Student: The target is a CdiI immunity protein domain-containing protein from an unclassified Amycolatopsis.

Target sequence: MPMSRHFEDFLTAYCAAEEDLTDTAKILRQHPDSELAQRVRAEIDTVISDRLLTLDDARRLMSRTFRTPAEAAEWLAARRVEWFGP

Starting nanobody, numbered sequentially: EVQLQESGGGLVQAGGSLRLSCAASGRTSDIITVGWFRQAPGKEREFVAEIFFSYDSTYYADSVKGRFTISRDNAKNTVYLQMNSLKPEDTAVYYCAAKLRGGGGRDYWGQGTQVTVSS

Backbone model:
């Protein structure tokens, strides 16, 4: 199954290469009960484990280039830890 | 391929209020977020407030929390910034910026509107 529209919009709005990801982490940590934080947390593990963030999607949604789908998943896993803890 | 126009700026006394508007045209159905930013003379542009359209989730800089409120009117393709309890340090040019779905995170900026808060 592809990523949800909401998760794609989140990547574009908060995770693009031009964004300061420390600001994104602050938003999610300061508002853990927000609809945004709850929805991202609910979907992100599947996006990582199923490698749903393709190389084309990373470029299209975030203007980011990865060499392999595993690299994109590892990048997102590092962000998950920053946002929600181990 | 989206155009933004700010309005509602002006001169106001400290403690007063203003409402800024950010009117959007073009690909307005693709907008996923609108933010407000400000720049005072000699300073870097700073984040003020943002609304994420998926859930109407709002976020504010610490310096404006409790005083400013961002909202939108979908029927008019307009995002508002209600600014209350204004202080001289709020004096700046205020800009709105939008991101579009699938746009790689690119910001589309308005031209800005001046807000001046006198003592």
């Amino acid at each position: 199954m592809p990523m949800s529209r909401h998760f794609e919009d989140f990547l574009t709005a908060y995770c693009a290469a031009e964004e300061d990801l420390t600001d994104t982490a602050k938003i999610l940590r300061q508002h853990p009960d927000s609809e945004l934080a709850q929805r991202v947390r609910a979907e992100i593990d599947t996006v990582i484990s199923d490698r749903l963030l393709t190389l084309d999607d990373a470029r299209r949604l975030m203007s980011r280039t990865f060499r392999t789908p595993a690299e994109a998943a590892e990048w997102l896993a590092a962000r998950r830890v920053e946002w929600f803890g181990p | 391929e989206v155009q933004l126009q700010e309005s509602g700026g002006g001169l106001v006394q400290a403690g007063g209020s203003l409402r800024l508007s950010c009117a959007a045209s073009g690909r307005t159905s693709d907008i996923i977020t609108v933010g407000w930013f400000r720049q005072a003379p000699g300073k870097e542009r700073e984040f003020v407030a943002e609304i994420f359209f998926s859930y109407d989730s709002t976020y504010y800089a610490d310096s404006v929390k409790g005083r400013f409120t961002i909202s939108r009117d979908n029927a008019k393709n307009t995002v508002y910034l209600q600014m209350n309890s204004l202080k001289p340090e709020d004096t700046a040019v205020y800009y709105c910026a939008a991101k579009l779905r699938g746009g790689g995170g690119r910001d589309y900026w308005g031209q800005g509107t001046q807000v001046t808060v006198s003592s």

All structures and binding outcomes here are computed predictions, untested by experiment.

Would V to T at position 34 hurt the binder's grip?

Tutor: No, predicted binding holds steady. Neither side chain makes lasting target contact from this CDR1 position. The starting design remains the template, the best so far, on which each mutant is built.

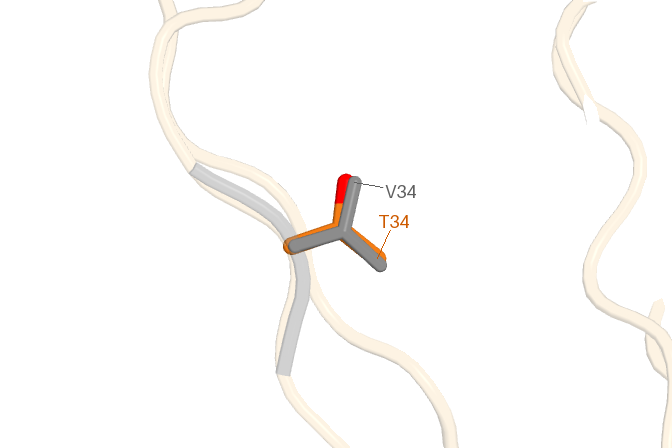
V to T at position 34, old side chain gray and new orange, with no target residue (otherwise blue) near enough to draw. Each close-up shows one of several predicted models, with close polar atoms joined by dashes; a bond that most other predictions lack is treated as absent in the text.

Student: How does a mutant with F to L at position 52, S to T at 57 and Y to T at 59 stack up against the template?

Tutor: Ahead of it in predicted binding, so it becomes the template. In CDR2, L52 keeps the target's A13 and Y14 but gives up D9, F10 and L36. T57 settles against target L36, while T59 keeps I27 and releases H31 and L36. Binder T33 replaces I32 against target A13, binder E50 leaves Y14, and binder D107 loses an unfavorable approach to E19. Smaller side chains may seat the loop better, but no single mutation can take the credit.

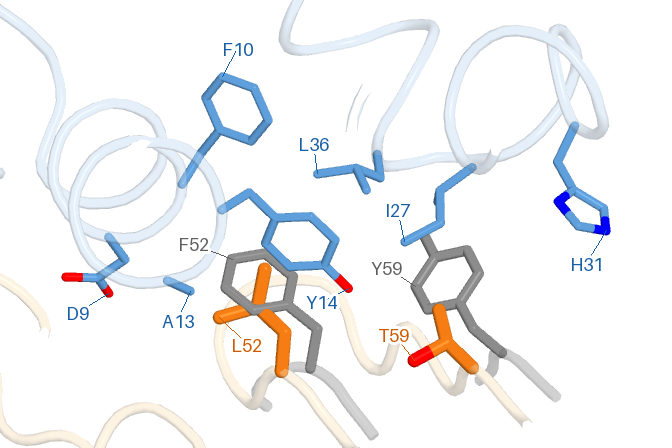
F to L at position 52 and Y to T at 59, with target D9, F10, A13, Y14, I27, H31 and L36.

Student: I'm worried G to L at position 104 might wreck binding. Should I be?

Tutor: Yes, binding is predicted to worsen sharply. This CDR3 glycine hydrogen-bonds through its backbone to target R60 and S63, and the mutant has no reliable placement. Leucine may crowd that close approach.

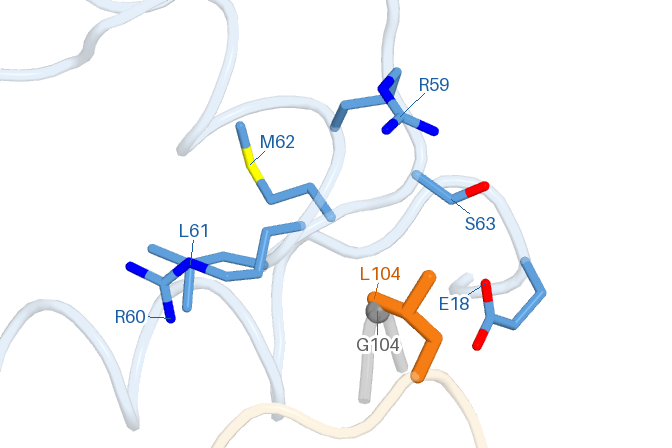
G to L at position 104, with target E18 and R59 through S63.

Student: Would L to V at position 100 help or hurt?

Tutor: Hurt, according to the prediction. Both side chains only graze target T12, so the contacts don't explain the loss.

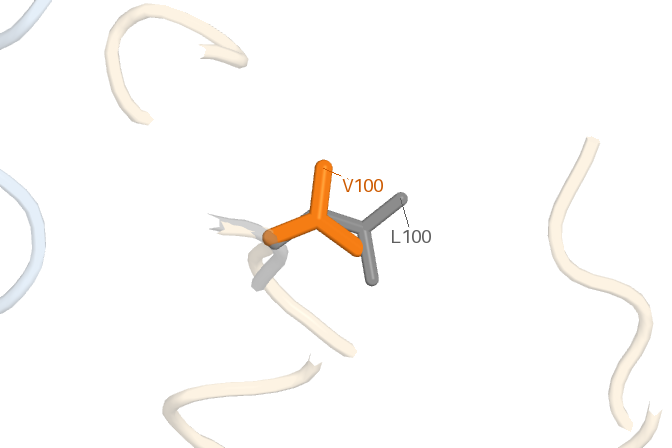
L to V at position 100, with no target residue near enough to draw.

Student: What is the impact of T to S at position 33 on binding strength?

Tutor: Predicted strength falls greatly. T33 rests against target A13, which serine, a methyl group smaller, scarcely reaches. Binder L52 also loses A13, and binder Y55 loses L36 and its hydrogen bond to H6, though binder K65 gains one to H31. That methyl may help seat neighboring CDR2.

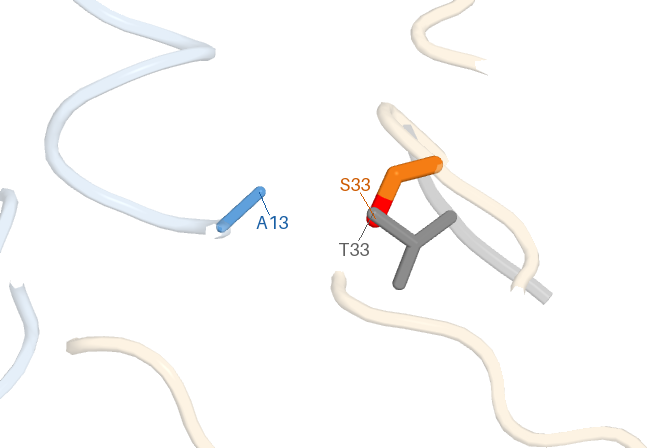
T to S at position 33, with target A13.

Student: Would L to I at position 52, Y to F at 55 and K to R at 99 together loosen the grip?

Tutor: Yes, predicted binding is far weaker, with no dependable bound arrangement. In the template, L52 lies against target A13 and Y14, Y55 hydrogen-bonds to the target's H6 backbone, and K99 forms a salt bridge with target E19. Phenylalanine lacks tyrosine's hydroxyl, but any of these mutations could be responsible.

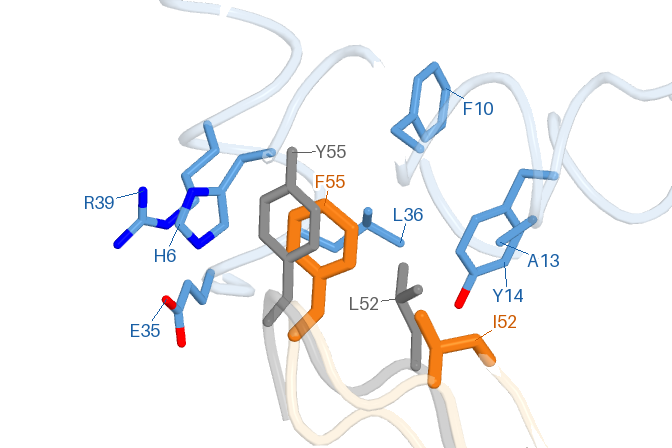
Y to F at position 55 and L to I at 52, with target H6, F10, A13, Y14, E35, L36 and R39.

Student: How does S to D at position 54, with L to K at 100 and R to T at 101, compare with the template?

Tutor: Far behind it in predicted binding. D54 still meets target H6 but loses serine's hydrogen bond to D9. T101 hydrogen-bonds to target R5 but loses arginine's salt bridge to D9, and K100 only brushes T12. Binder L52 also leaves A13, and Y55 loses its H6 hydrogen bond. Removing target D9's partners while adding negative charge nearby is a plausible cause.

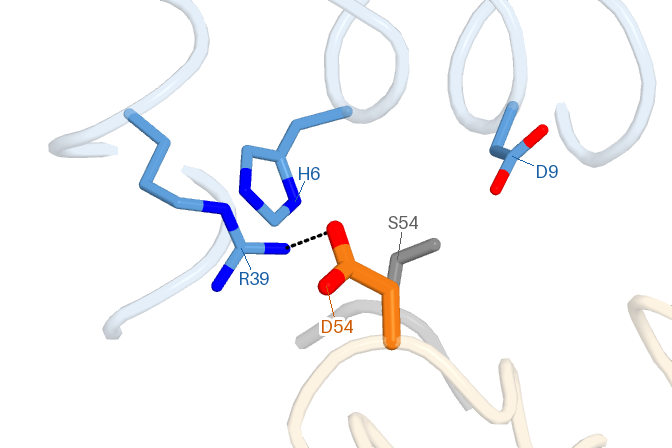
S to D at position 54, with target H6, D9 and R39.

Student: Should I worry about L to I at position 52 alone?

Tutor: Yes, binding is predicted to be much worse. I52 keeps target Y14 but loses A13, and binder D107 comes near the similarly charged target E18. Isoleucine is leucine's size but branches closer to the backbone, so shape seems to matter here.

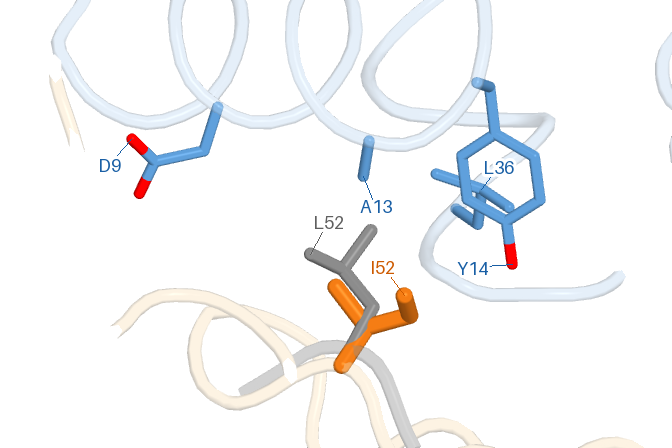
L to I at position 52, with target D9, A13, Y14 and L36.

Student: Would L to K at position 52, S to W at 54 and G to L at 104 help or hurt?

Tutor: Hurt, and badly, in the prediction. K52 adds a salt bridge to target E19, but W54 merely leans on H6 and D9, and L104 on R60, where their predecessors made hydrogen bonds. The binder shifts, and its Y55 loses target R39 and the H6 hydrogen bond. L104 is damaging alone, so the other mutations are hard to judge.

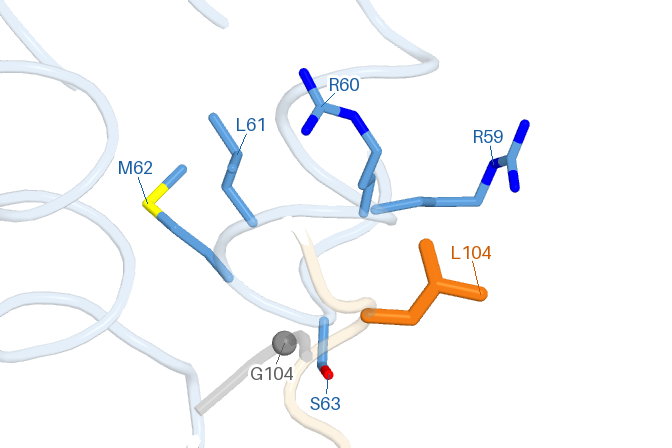
G to L at position 104, with target R59 through S63.

Student: What does T to V at position 57 do to binding strength?

Tutor: Predicted strength drops steeply. T57 sits against target L36, and the valine mutant finds no convincing placement. The shapes are similar, which suggests the hydroxyl matters, though the contacts don't show how.

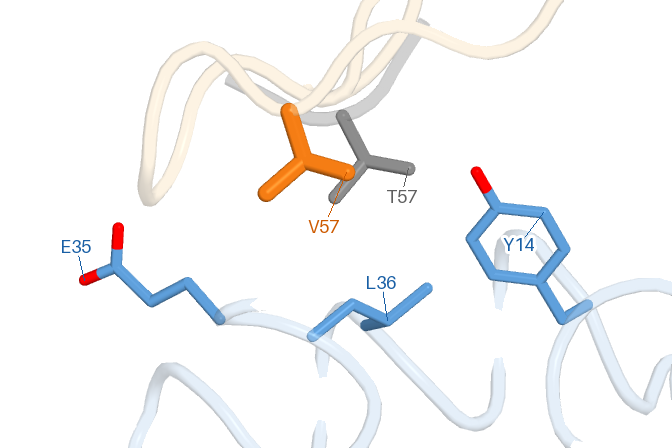
T to V at position 57, with target Y14, E35 and L36.

Student: Would I to S at position 32, Y to W at 55 and G to A at 104 hurt the grip?

Tutor: Yes, it is expected to weaken greatly, and no trustworthy complex emerges. Serine offers less surface than I32 lays on target D9 and T12. Tryptophan may overfill Y55's site among target H6, F10, E35, L36 and R39, and alanine may disturb G104's backbone bonds. Their effects can't be separated.

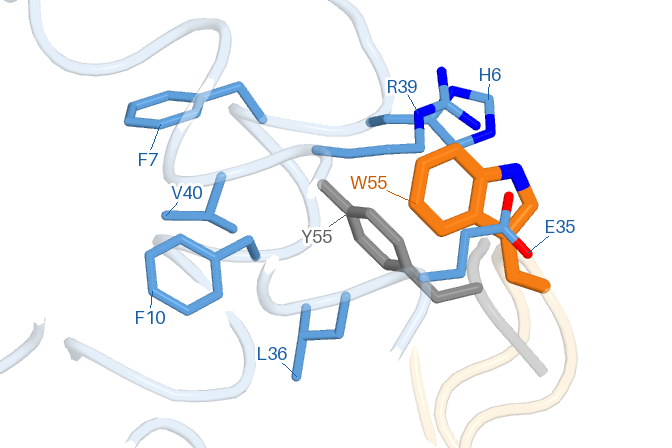
Y to W at position 55, overlaid on the template's pose, with target H6, F7, F10, E35, L36, R39 and V40.

Student: How does V to T at position 34 stack up when made on the current template?

Tutor: Ahead of it in predicted binding, so T34 is carried forward. Neither residue holds a target contact, leaving the gain unexplained. The same mutation is neutral in the starting design, so its effect appears to depend on the surrounding sequence.

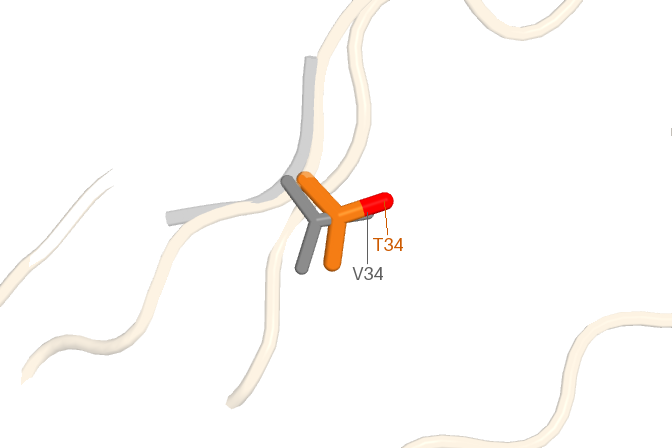
V to T at position 34, with no target residue within drawing range.

Student: I'm worried D to R at position 107 might spoil binding. Should I be?

Tutor: No, it is predicted to enhance it, and this mutant becomes the template. D107 only skims target E18, whereas R107 forms a salt bridge with E19. Binder K99 also gains hydrogen bonds to the backbone of target T12 and A13. Positive charge in CDR3 likely suits this acidic target loop.

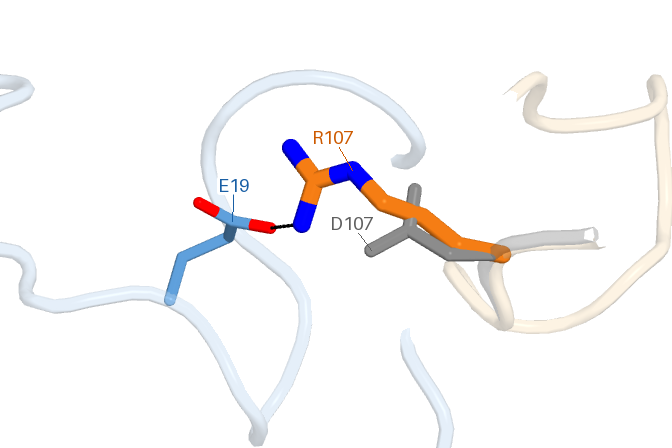
D to R at position 107, with target E19.

Student: Would Y to E at position 55 help or hurt?

Tutor: Hurt, by a wide predicted margin. E55 gains a salt bridge to target R39 but loses F10, L36 and the hydrogen bond to H6's backbone. Binder L52 loses A13, and S54 its backbone bond with H6. A charge pair apparently can't replace the ring's packing.

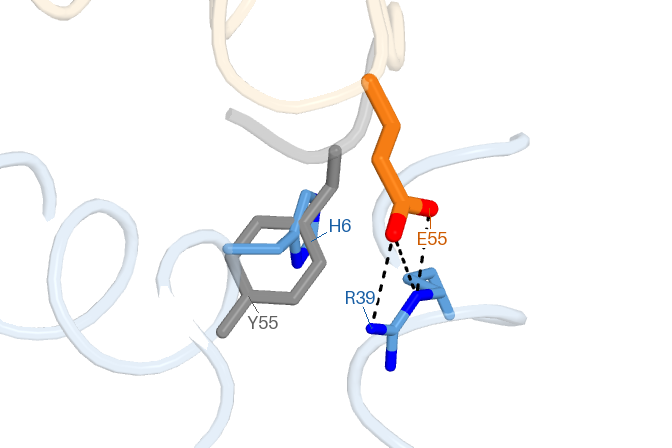
Y to E at position 55, the template overlaid on the mutant's pose, with target H6 and R39.

Student: How does R to N at position 101 affect binding strength?

Tutor: Predicted strength is essentially unaffected, so the template keeps R101. Arginine pairs with target D9 but also lies against the positive R5, while asparagine only brushes R5, E8 and D9. Losing attraction and repulsion together may even out, and binder G104 gains a bond to the target's S63 backbone.

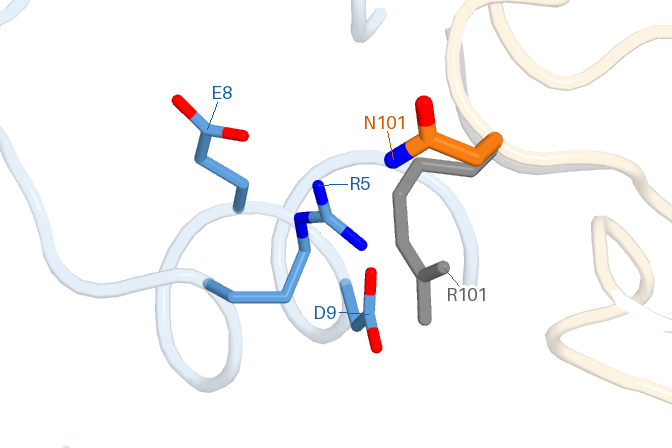
R to N at position 101, with target R5, E8 and D9.

Student: Would T to P at position 59 hurt the grip?

Tutor: Yes, modelled binding weakens greatly. P59 keeps target I27 and adds Y14, but binder Y55 loses target F10. Proline restricts the backbone and lacks an amide hydrogen, so it may distort CDR2.

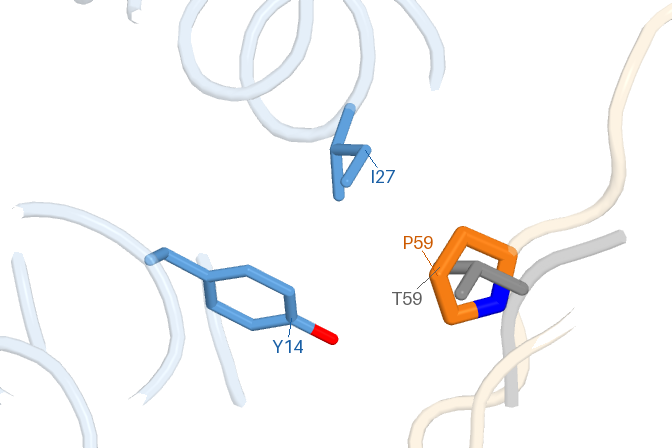
T to P at position 59, with target Y14 and I27.

Student: Where does a mutant with T to L at position 33, Y to R at 55 and R to I at 106 stand?

Tutor: Far behind the template in predicted binding. L33 still meets target A13, and I106 stays peripheral, near E18 and S63. R55 trades tyrosine's contacts for a salt bridge with target E35, close to the repelling R39. Binder S54 loses its hydrogen bonds to H6 and D9, and L52 leaves A13. This resembles the E55 mutant, making position 55 a likely but unproven cause.

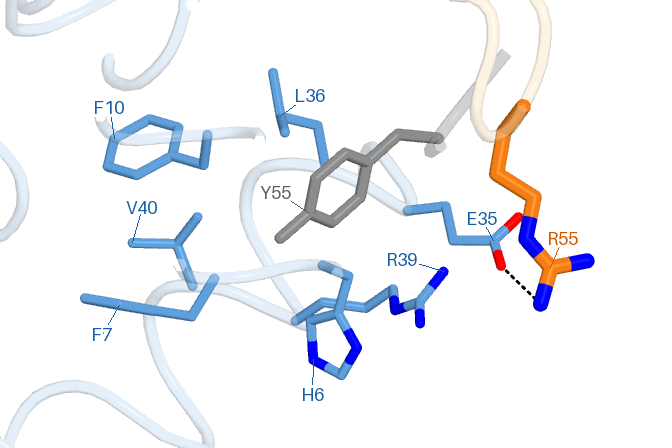
Y to R at position 55, with target H6, F7, F10, E35, L36, R39 and V40.

Student: Which design is best overall?

Tutor: The one with V to T at position 34, F to L at 52, S to T at 57, Y to T at 59 and D to R at 107. It is predicted to bind far better than the start, with a confidently modelled interface.

Final sequence: EVQLQESGGGLVQAGGSLRLSCAASGRTSDIITTGWFRQAPGKEREFVAEILFSYDTTTYADSVKGRFTISRDNAKNTVYLQMNSLKPEDTAVYYCAAKLRGGGGRRYWGQGTQVTVSS

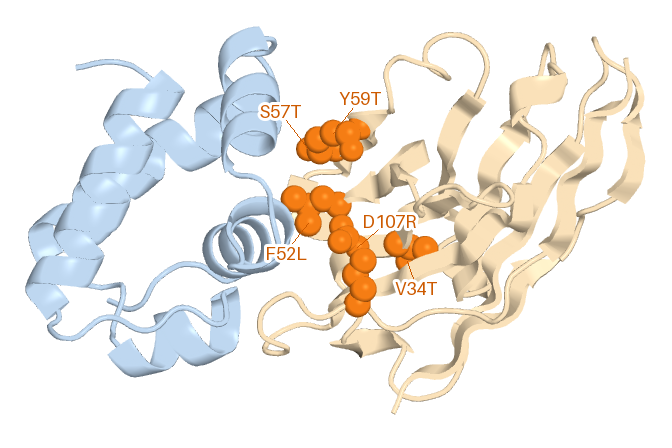
The final complex, target pale blue and binder pale orange, with side chains that differ from the start as orange spheres.

Student: What does this target want from a binder?

Tutor: The predictions favor a close fit against its helices: threonine at binder position 33 on A13, leucine at 52 on A13 and Y14, and tyrosine at 55 among H6, F10, L36 and R39. Binder I32 and T59 add packing, a small, polar S54 bonds to target H6 and D9, and threonine is preferred to valine at 34 and 57.

In CDR3, they favor positive side chains at 99 and 107 facing target E19, and glycine at 104 for backbone bonds to R60 and S63. Position 101 tolerates asparagine.

They argue against charge at binder position 55, bulk at 104 and proline at 59. Even conservative swaps at 33, 52, 57 and 100 carry a predicted cost, and a new salt bridge seems to pay only when the surrounding fit survives.